# Mutating an antibody against a prephenate dehydratase domain protein

The target is a prephenate dehydratase domain-containing protein from Sulfolobaceae. All structures and binding outcomes here are computed predictions, not assay results.

Target: MKVDPDGIYYLGPKGSFSHEVALRLEGDHVELPTISEIFESVSKGGVGIVPVENTLEGPVNETLDNLYTREDIFVNQRIDTKIDLVLASRYDVELPLVKRVYSHNHAIHEARNTLSKLGLSNFIPVNSTSKAAQLAAEDRESAAICSKFAANIYGLKVLRDNIQDGVNITRFLVISKQLTKAGEKNHTSIYGTRYPWFSIQGLGEILSSQR

Starting Fv: VH: EVQLQQSGPELVKPGASVKMSCKASGYTLTSRLIHWVKQKPGQGLEWIGYIAISTDVKKYNEKFKGKATLTSDKSSSTAYMELSSLTSEDSAVYYCARKGSSGYWGQGTLVTVSA VL: DIVMTQSPATLSVTPGDRVSLSCRASQSIYNYLHWYRQKSHESPRLLIKYASTLLSGIPSRFSGSGSGSDFTLSINSVEPEDVGVYYCQNGIFDPATFGSGTKLEIK

This is the structural model for those sequences.
Amino acid sequence: MKVDPDGIYYLGPKGSFSHEVALRLEGDHVELPTISEIFESVSKGGVGIVPVENTLEGPVNETLDNLYTREDIFVNQRIDTKIDLVLASRYDVELPLVKRVYSHNHAIHEARNTLSKLGLSNFIPVNSTSKAAQLAAEDRESAAICSKFAANIYGLKVLRDNIQDGVNITRFLVISKQLTKAGEKNHTSIYGTRYPWFSIQGLGEILSSQR
Amino acid sequence: EVQLQQSGPELVKPGASVKMSCKASGYTLTSRLIHWVKQKPGQGLEWIGYIAISTDVKKYNEKFKGKATLTSDKSSSTAYMELSSLTSEDSAVYYCARKGSSGYWGQGTLVTVSA
Amino acid sequence: DIVMTQSPATLSVTPGDRVSLSCRASQSIYNYLHWYRQKSHESPRLLIKYASTLLSGIPSRFSGSGSGSDFTLSINSVEPEDVGVYYCQNGIFDPATFGSGTKLEIK
């Protein structure tokens, strides 16, 4: 039986890594502001994309809490995504003229050595790399640390590519009310004791083997 | 097979409102994300917005906020669009469509705004 | 908003000609570009999804190519039934804007 979902729900804002991952799936992509709202929509018939684990931030507790409490939602796919960062600005500005660098604290830390070598030092923490891209789009003397995808959405020019110091991976889950054939072989439910193949330990083992 | 059946043509006066319907039916009824598109006579296509029938999640093109209101009825698999404060600029054919892999379109609803 | 620019506005051809219709997005939309044809007095019909994927039932003389911001719909041997207006659509970003269309007609 072919699943024809209401939509593919992803965690906003527009330009998030979740957005970029969701676009790998064919369908209508629908932004939602919270992970819990994604689970609620999926319980009504959609397909969801949620982060579950990240090498820098660890487990995503809101995802795990919802997986634990919602018996009717299945994990059908895992997507591990390398988090690649760019430095981007509204204009093709020369680096010495950049007065402010917006990003999330974790992105700033991940790019710290590269940013120092470029002579950049005035970092302004914000809630997401997508928000950083939004702010830089409105500030002629600034740059953002964000994905190339977010830079494209907000009309920024990439000043430097691949500025991250090391490998950073986020694990995303594809969730729905309907278990696919692949999910039946691996897992029939994802709350409680039913999801060992996508545990945090599994992600840690993958990341360790890539070093 | 999936079908989108739209309500019939409307002749309305300036300043009034009109509400049209788009009923989804067919072999698989689980996908109910309905897009709305405007086409003025002899002109191109304008995206208005969408509504997910089962979840009531909706999105509007900013140009149509305040003009169009999208609602749905889960039990009948029907999406609705209401146009308010009608002017001659609102005279058009309005399509509902199911985007994505299937690409089904309704037959269109003609709205004519005439004094 | 992403502006979708189609060219030419009108294309007059002889049956059997190979034709190409251009669509340019004002910024990258990756491969999320859809092509529609609208015949006179009909609803639009999806021909090509995701830049290059032909829908079931569409003749193989139709093809799509491109990625990023530049896209092409090609018909390798135009038939009289191919007349109509062809629209491209941004399939990734809101608002899901359409191009202004290319009218294909037979001389």

Numbering is sequential along each chain. Antibody residues are marked HC (heavy chain) or LC (light chain); unmarked residues are the target's.

The HC faces acidic D4, D6 and D28 and a strand patch of Y9, V30 and L32. The LC lies against helical L23, F149, N152 and I153, with salt bridges to K14 and E26. This design is the first baseline.

## Candidate 1: HC V57S

HC V57, in CDR-H2, packs against Y9 and L32. With serine, predicted affinity is much lower, and no reliable pose emerges. A small polar group probably covers this hydrophobic patch poorly.

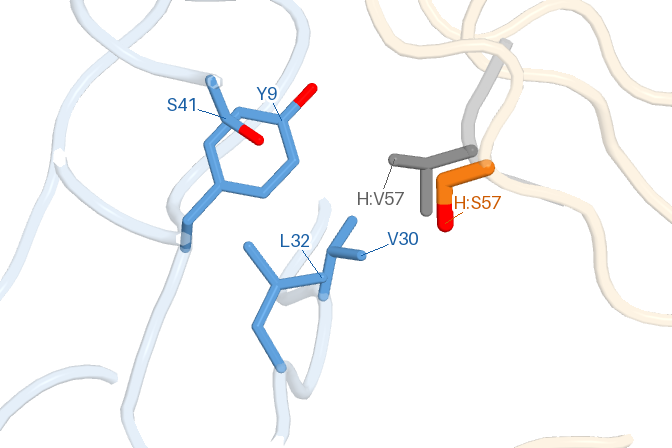
HC V57S near Y9, V30 and L32, with the old side chain gray, the new orange and target residues blue. Only one of the repeated predictions is pictured each time, with dashes for its possible hydrogen bonds; a bond that most other predictions lack is treated as absent in the text.

## Candidate 2: HC A52V, HC V57I

HC A52 grazes D6 and Y9, while HC V57 rests on Y9 and L32. The pair ranks higher and becomes the baseline. HC V52 only brushes Y9, and HC I57 keeps both partners. Extra hydrophobic bulk may outweigh the lost HC T55–Y9 hydrogen bond and LC D94–K14 salt bridge, though neither mutation is tested alone.

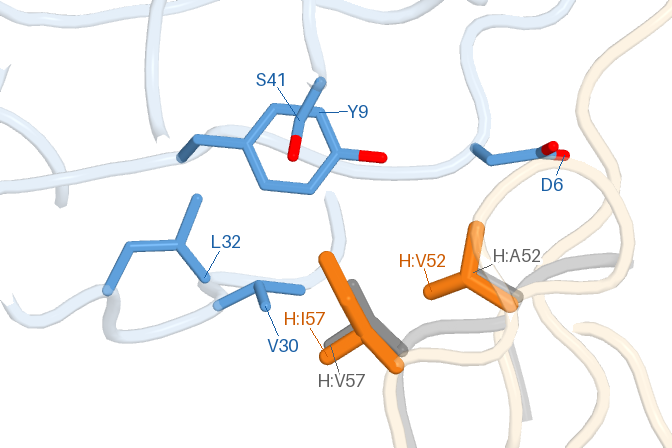
HC A52V and V57I near D6, Y9 and L32.

## Candidate 3: HC L29W, HC K99Q, LC I92Y

HC L29 skims V3 and D4, HC K99 skims D28, and LC I92 packs on L23. Computed binding goes down sharply, leaving no dependable pose. Two large aromatics might crowd the interface, or the lost positive charge might matter.

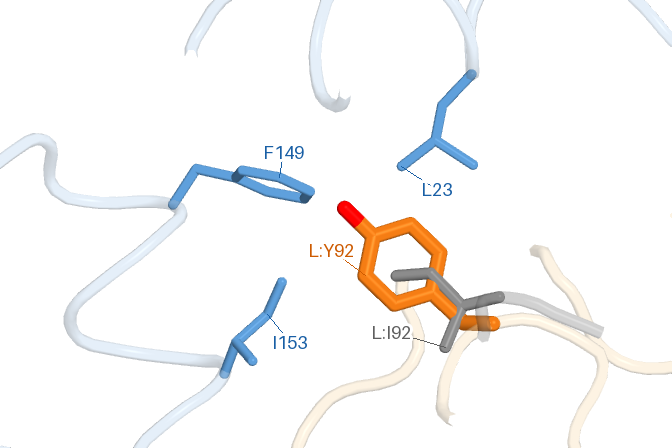
LC I92Y, overlaid on the earlier pose, near L23, F149 and I153.

## Candidate 4: HC G100W

HC G100, in CDR-H3, has no consistent target contact. The tryptophan variant ranks far higher and is carried forward. Its backbone hydrogen-bonds to D28, while neighboring HC K99 gains a D4 salt bridge, a hydrogen bond to the P5 backbone and packing on D6. Although HC S31 and HC H35 lose some packing, replacing flexible glycine may settle the loop against the acidic surface.

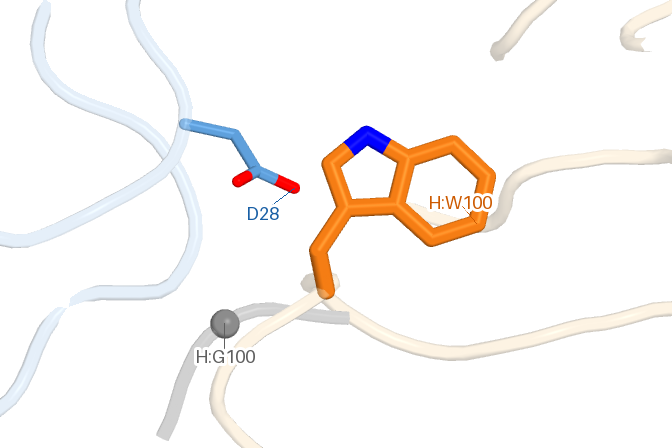
HC G100W beside D28, with the old binder overlaid on the new pose.

## Candidate 5: HC L29S, HC L33N, LC G91I

HC L33 packs on D6 and bonds to it through its backbone; HC L29 and LC G91 lack steady contacts. Predicted affinity is higher, making this the baseline. HC N33 keeps both interactions, HC S29 grazes D4 through D6, and LC I91 remains uninvolved. Polar residues may suit this acidic loop, but the contacts offer no clear explanation.

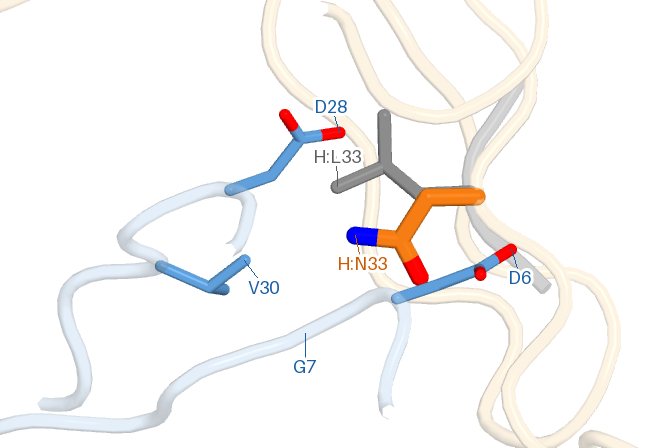
HC L33N near D6, D28 and V30.

## Candidate 6: HC K99T

HC K99 pairs with D4, bonds to the P5 backbone and packs on P5 and D6. Threonine ranks about level, so lysine stays. HC T99 retains the P5 contacts and packs on G27 and D28, possibly offsetting the missing salt bridge.

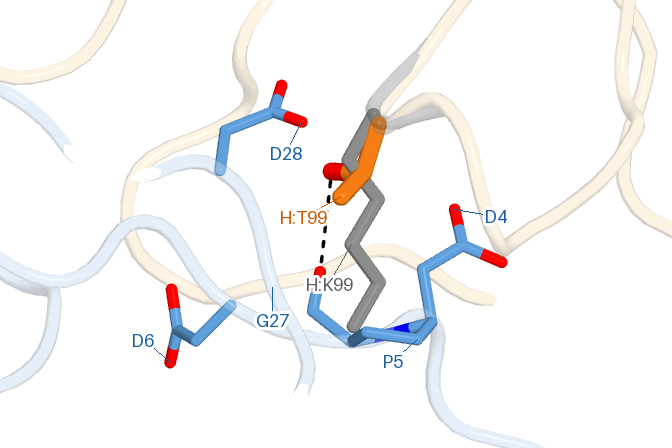
HC K99T near D4, P5, G27 and D28.

## Candidate 7: HC N33D, LC Y30D, LC Y50F

HC N33 contacts D6, LC Y30 packs on F149, and LC Y50 on E26. The combination is computed to be highly unfavorable, with no credible pose. Plausibly, one aspartate repels D6 and D28 while the other removes aromatic packing.

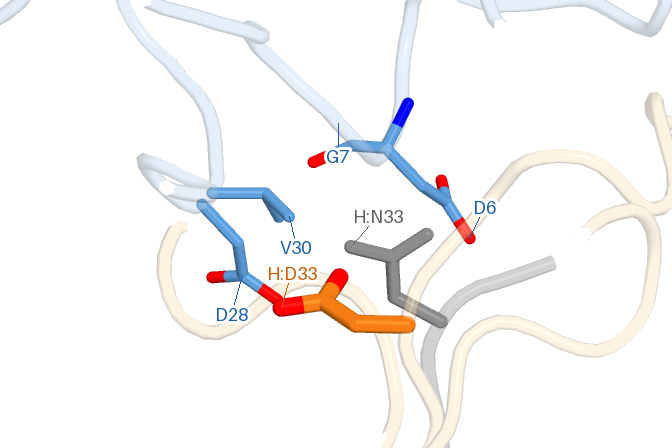
HC N33D, overlaid on the earlier pose, near D6 and D28.

## Candidate 8: HC S101K, LC S28N, LC I92M

HC S101 hydrogen-bonds to E26, the LC S28 backbone bonds to N152, and LC I92 sits on L23. This candidate ranks far lower. HC K101 pairs with D4 as HC K99 loses that bridge, LC N28 only brushes N152, and LC M92 shifts to F149. The new charge pair apparently cannot repay the displaced contacts.

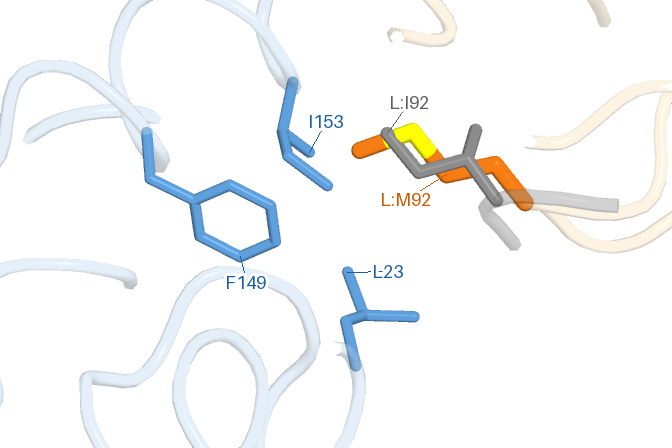
LC I92M near L23, F149 and I153.

## Candidate 9: LC Y30S, LC Y50L, LC I92N

These residues pack on F149, E26 and L23, respectively. Predicted affinity is much lower with all three replaced. LC S30 grazes N152, LC L50 loses steady contact, and LC N92 bonds to the I153 backbone. One hydrogen bond seems a poor trade for so much packing.

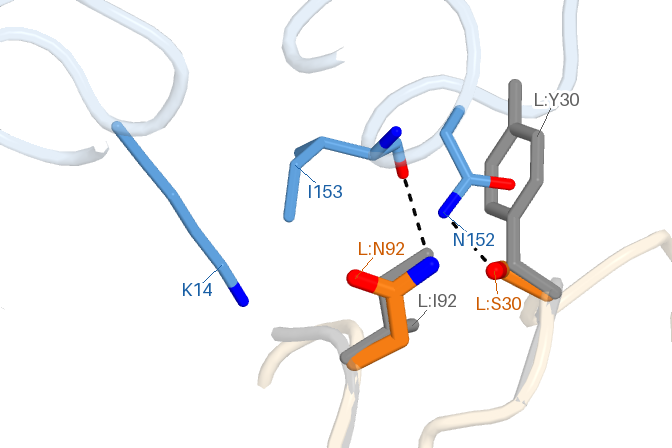
LC I92N and Y30S near N152 and I153, with the old binder overlaid on the new pose.

## Candidate 10: HC T55P

HC T55 lies against helical S41 and K44. With proline, computed binding goes down steeply and the pose becomes uncertain. Proline restricts the backbone and lacks an amide hydrogen, so it may distort CDR-H2.

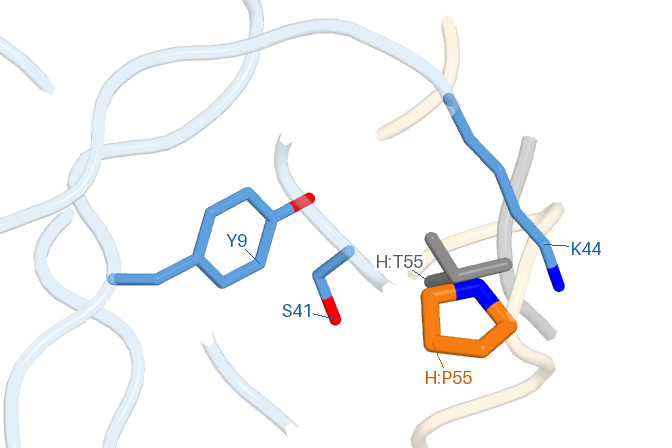
HC T55P near Y9, S41 and K44.

## Candidate 11: HC T30Q, HC N33S, HC H35K

HC T30 skims K44 and G45, HC N33 holds D6, and HC H35 hydrogen-bonds to D28. The trio ranks well below the baseline. HC Q30 remains peripheral, while HC S33 hydrogen-bonds to D28 and HC K35 forms a salt bridge with it. Backbone bonds from HC 33 to D6 and HC W100 to D28 disappear, which may cost more than the gains.

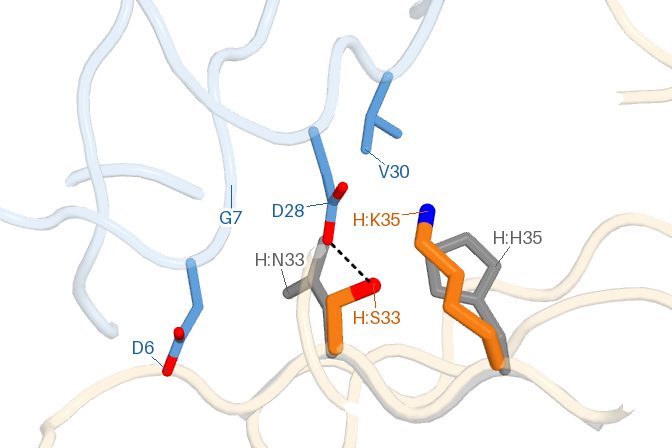
HC N33S and H35K near D6 and D28.

## Candidate 12: HC S54A

HC S54 now only grazes Y9 and K44. Alanine leaves predicted affinity essentially unchanged and is not adopted. It still brushes K44, suggesting the hydroxyl contributes little.

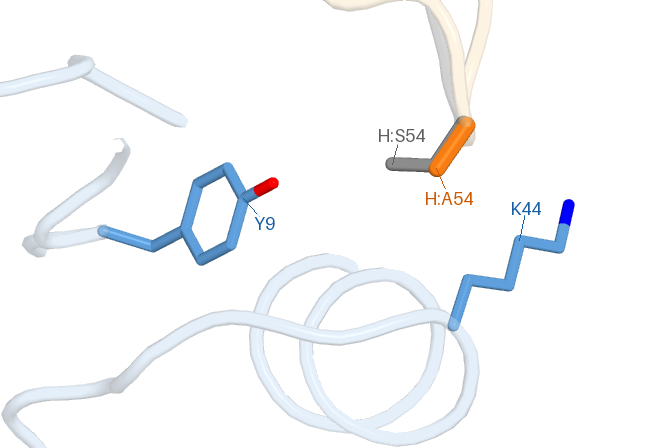
HC S54A near Y9 and K44.

## Candidate 13: HC N33V, HC K99I

HC N33 contacts D6, and HC K99 spans D4 through D6. The double mutation is computed to be strongly unfavorable. HC V33 packs on D28, HC I99 hardly reaches it, and HC W100 loses its backbone bond. Since threonine is tolerated at HC 99, lost charge alone is an unlikely cause; two hydrophobes may suit this polar surface badly.

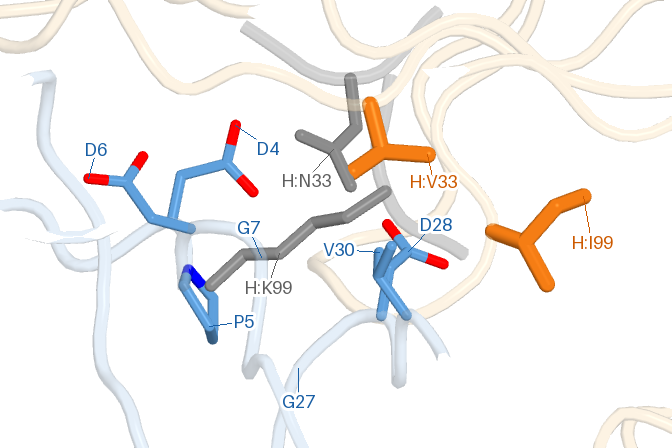
HC N33V and K99I near D4, P5, D6 and D28.

## Candidate 14: HC K59R, HC R98K, LC F93Q

HC K59 skims E31, HC R98 forms a salt bridge with D6, and LC F93 packs on K14 and I153. Computed binding holds steady, and the baseline stands. HC R59 bonds to the E31 backbone, HC K98 keeps the bridge, and LC Q93 retains K14. LC I92 picks up I153, perhaps compensating for the lost ring.

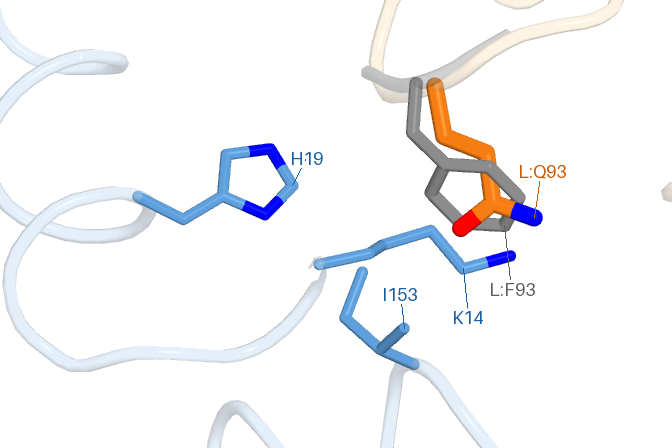
LC F93Q near K14, H19 and I153.

## Candidate 15: HC S31R, HC R98K, LC Y32H

HC S31 lightly contacts D6 and its surroundings, HC R98 pairs with D6, and LC Y32 packs on L23 and bonds to its backbone. Together the mutations rank far lower. HC R31 gains no firm contact, HC K98 disengages, and LC H32 keeps only the packing. Candidate 14 tolerates HC R98K, so suspicion falls on arginine's bulk or the missing tyrosine hydroxyl.

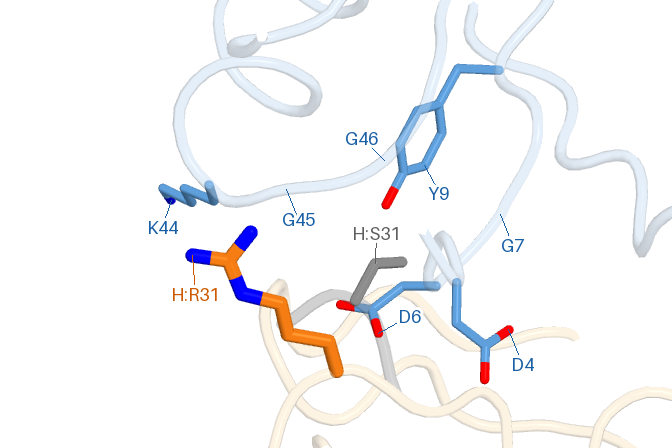
HC S31R near D6, Y9 and K44.

## Candidate 16: LC I92L

LC I92 packs on L23. Leucine ranks about the same and is not retained. It contacts both L23 and I153, suggesting that either aliphatic shape fits.

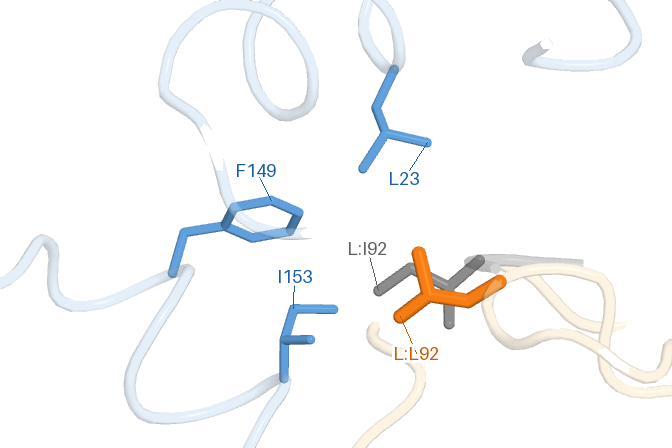
LC I92L near L23, F149 and I153.

## What the predictions favor

Candidate 5 is the best design, combining HC L29S, L33N, A52V, V57I and G100W with LC G91I. It ranks far above the start and has a confidently predicted interface.

Final Fv: VH: EVQLQQSGPELVKPGASVKMSCKASGYTSTSRNIHWVKQKPGQGLEWIGYIVISTDIKKYNEKFKGKATLTSDKSSSTAYMELSSLTSEDSAVYYCARKWSSGYWGQGTLVTVSA VL: DIVMTQSPATLSVTPGDRVSLSCRASQSIYNYLHWYRQKSHESPRLLIKYASTLLSGIPSRFSGSGSGSDFTLSINSVEPEDVGVYYCQNIIFDPATFGSGTKLEIK

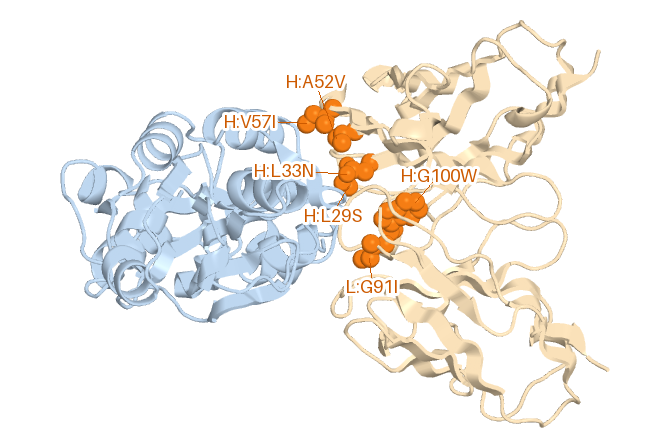
The final complex, with the target pale blue, the binder pale orange and mutated side chains as orange spheres.

Against the acidic surface, the predictions favor HC W100, the one large gain traced to a single mutation. Around it they favor HC N33 and a positive HC 98 facing D6, HC H35 facing D28, lysine or threonine at HC 99, and HC S101 facing E26.

Elsewhere, modelled binding relies on packing: a branched hydrophobe at HC 57 on Y9, V30 and L32, HC T55 on S41 and K44, and isoleucine or leucine at LC 92 on L23. Tyrosines at LC 30, 32 and 50 look worth keeping, though they are replaced only in combinations.

Avoid serine at HC 57 and proline at HC 55. Grouped mutations also argue against adding negative charge or paired hydrophobes near D6, and against buying a new salt bridge at the cost of established hydrogen bonds.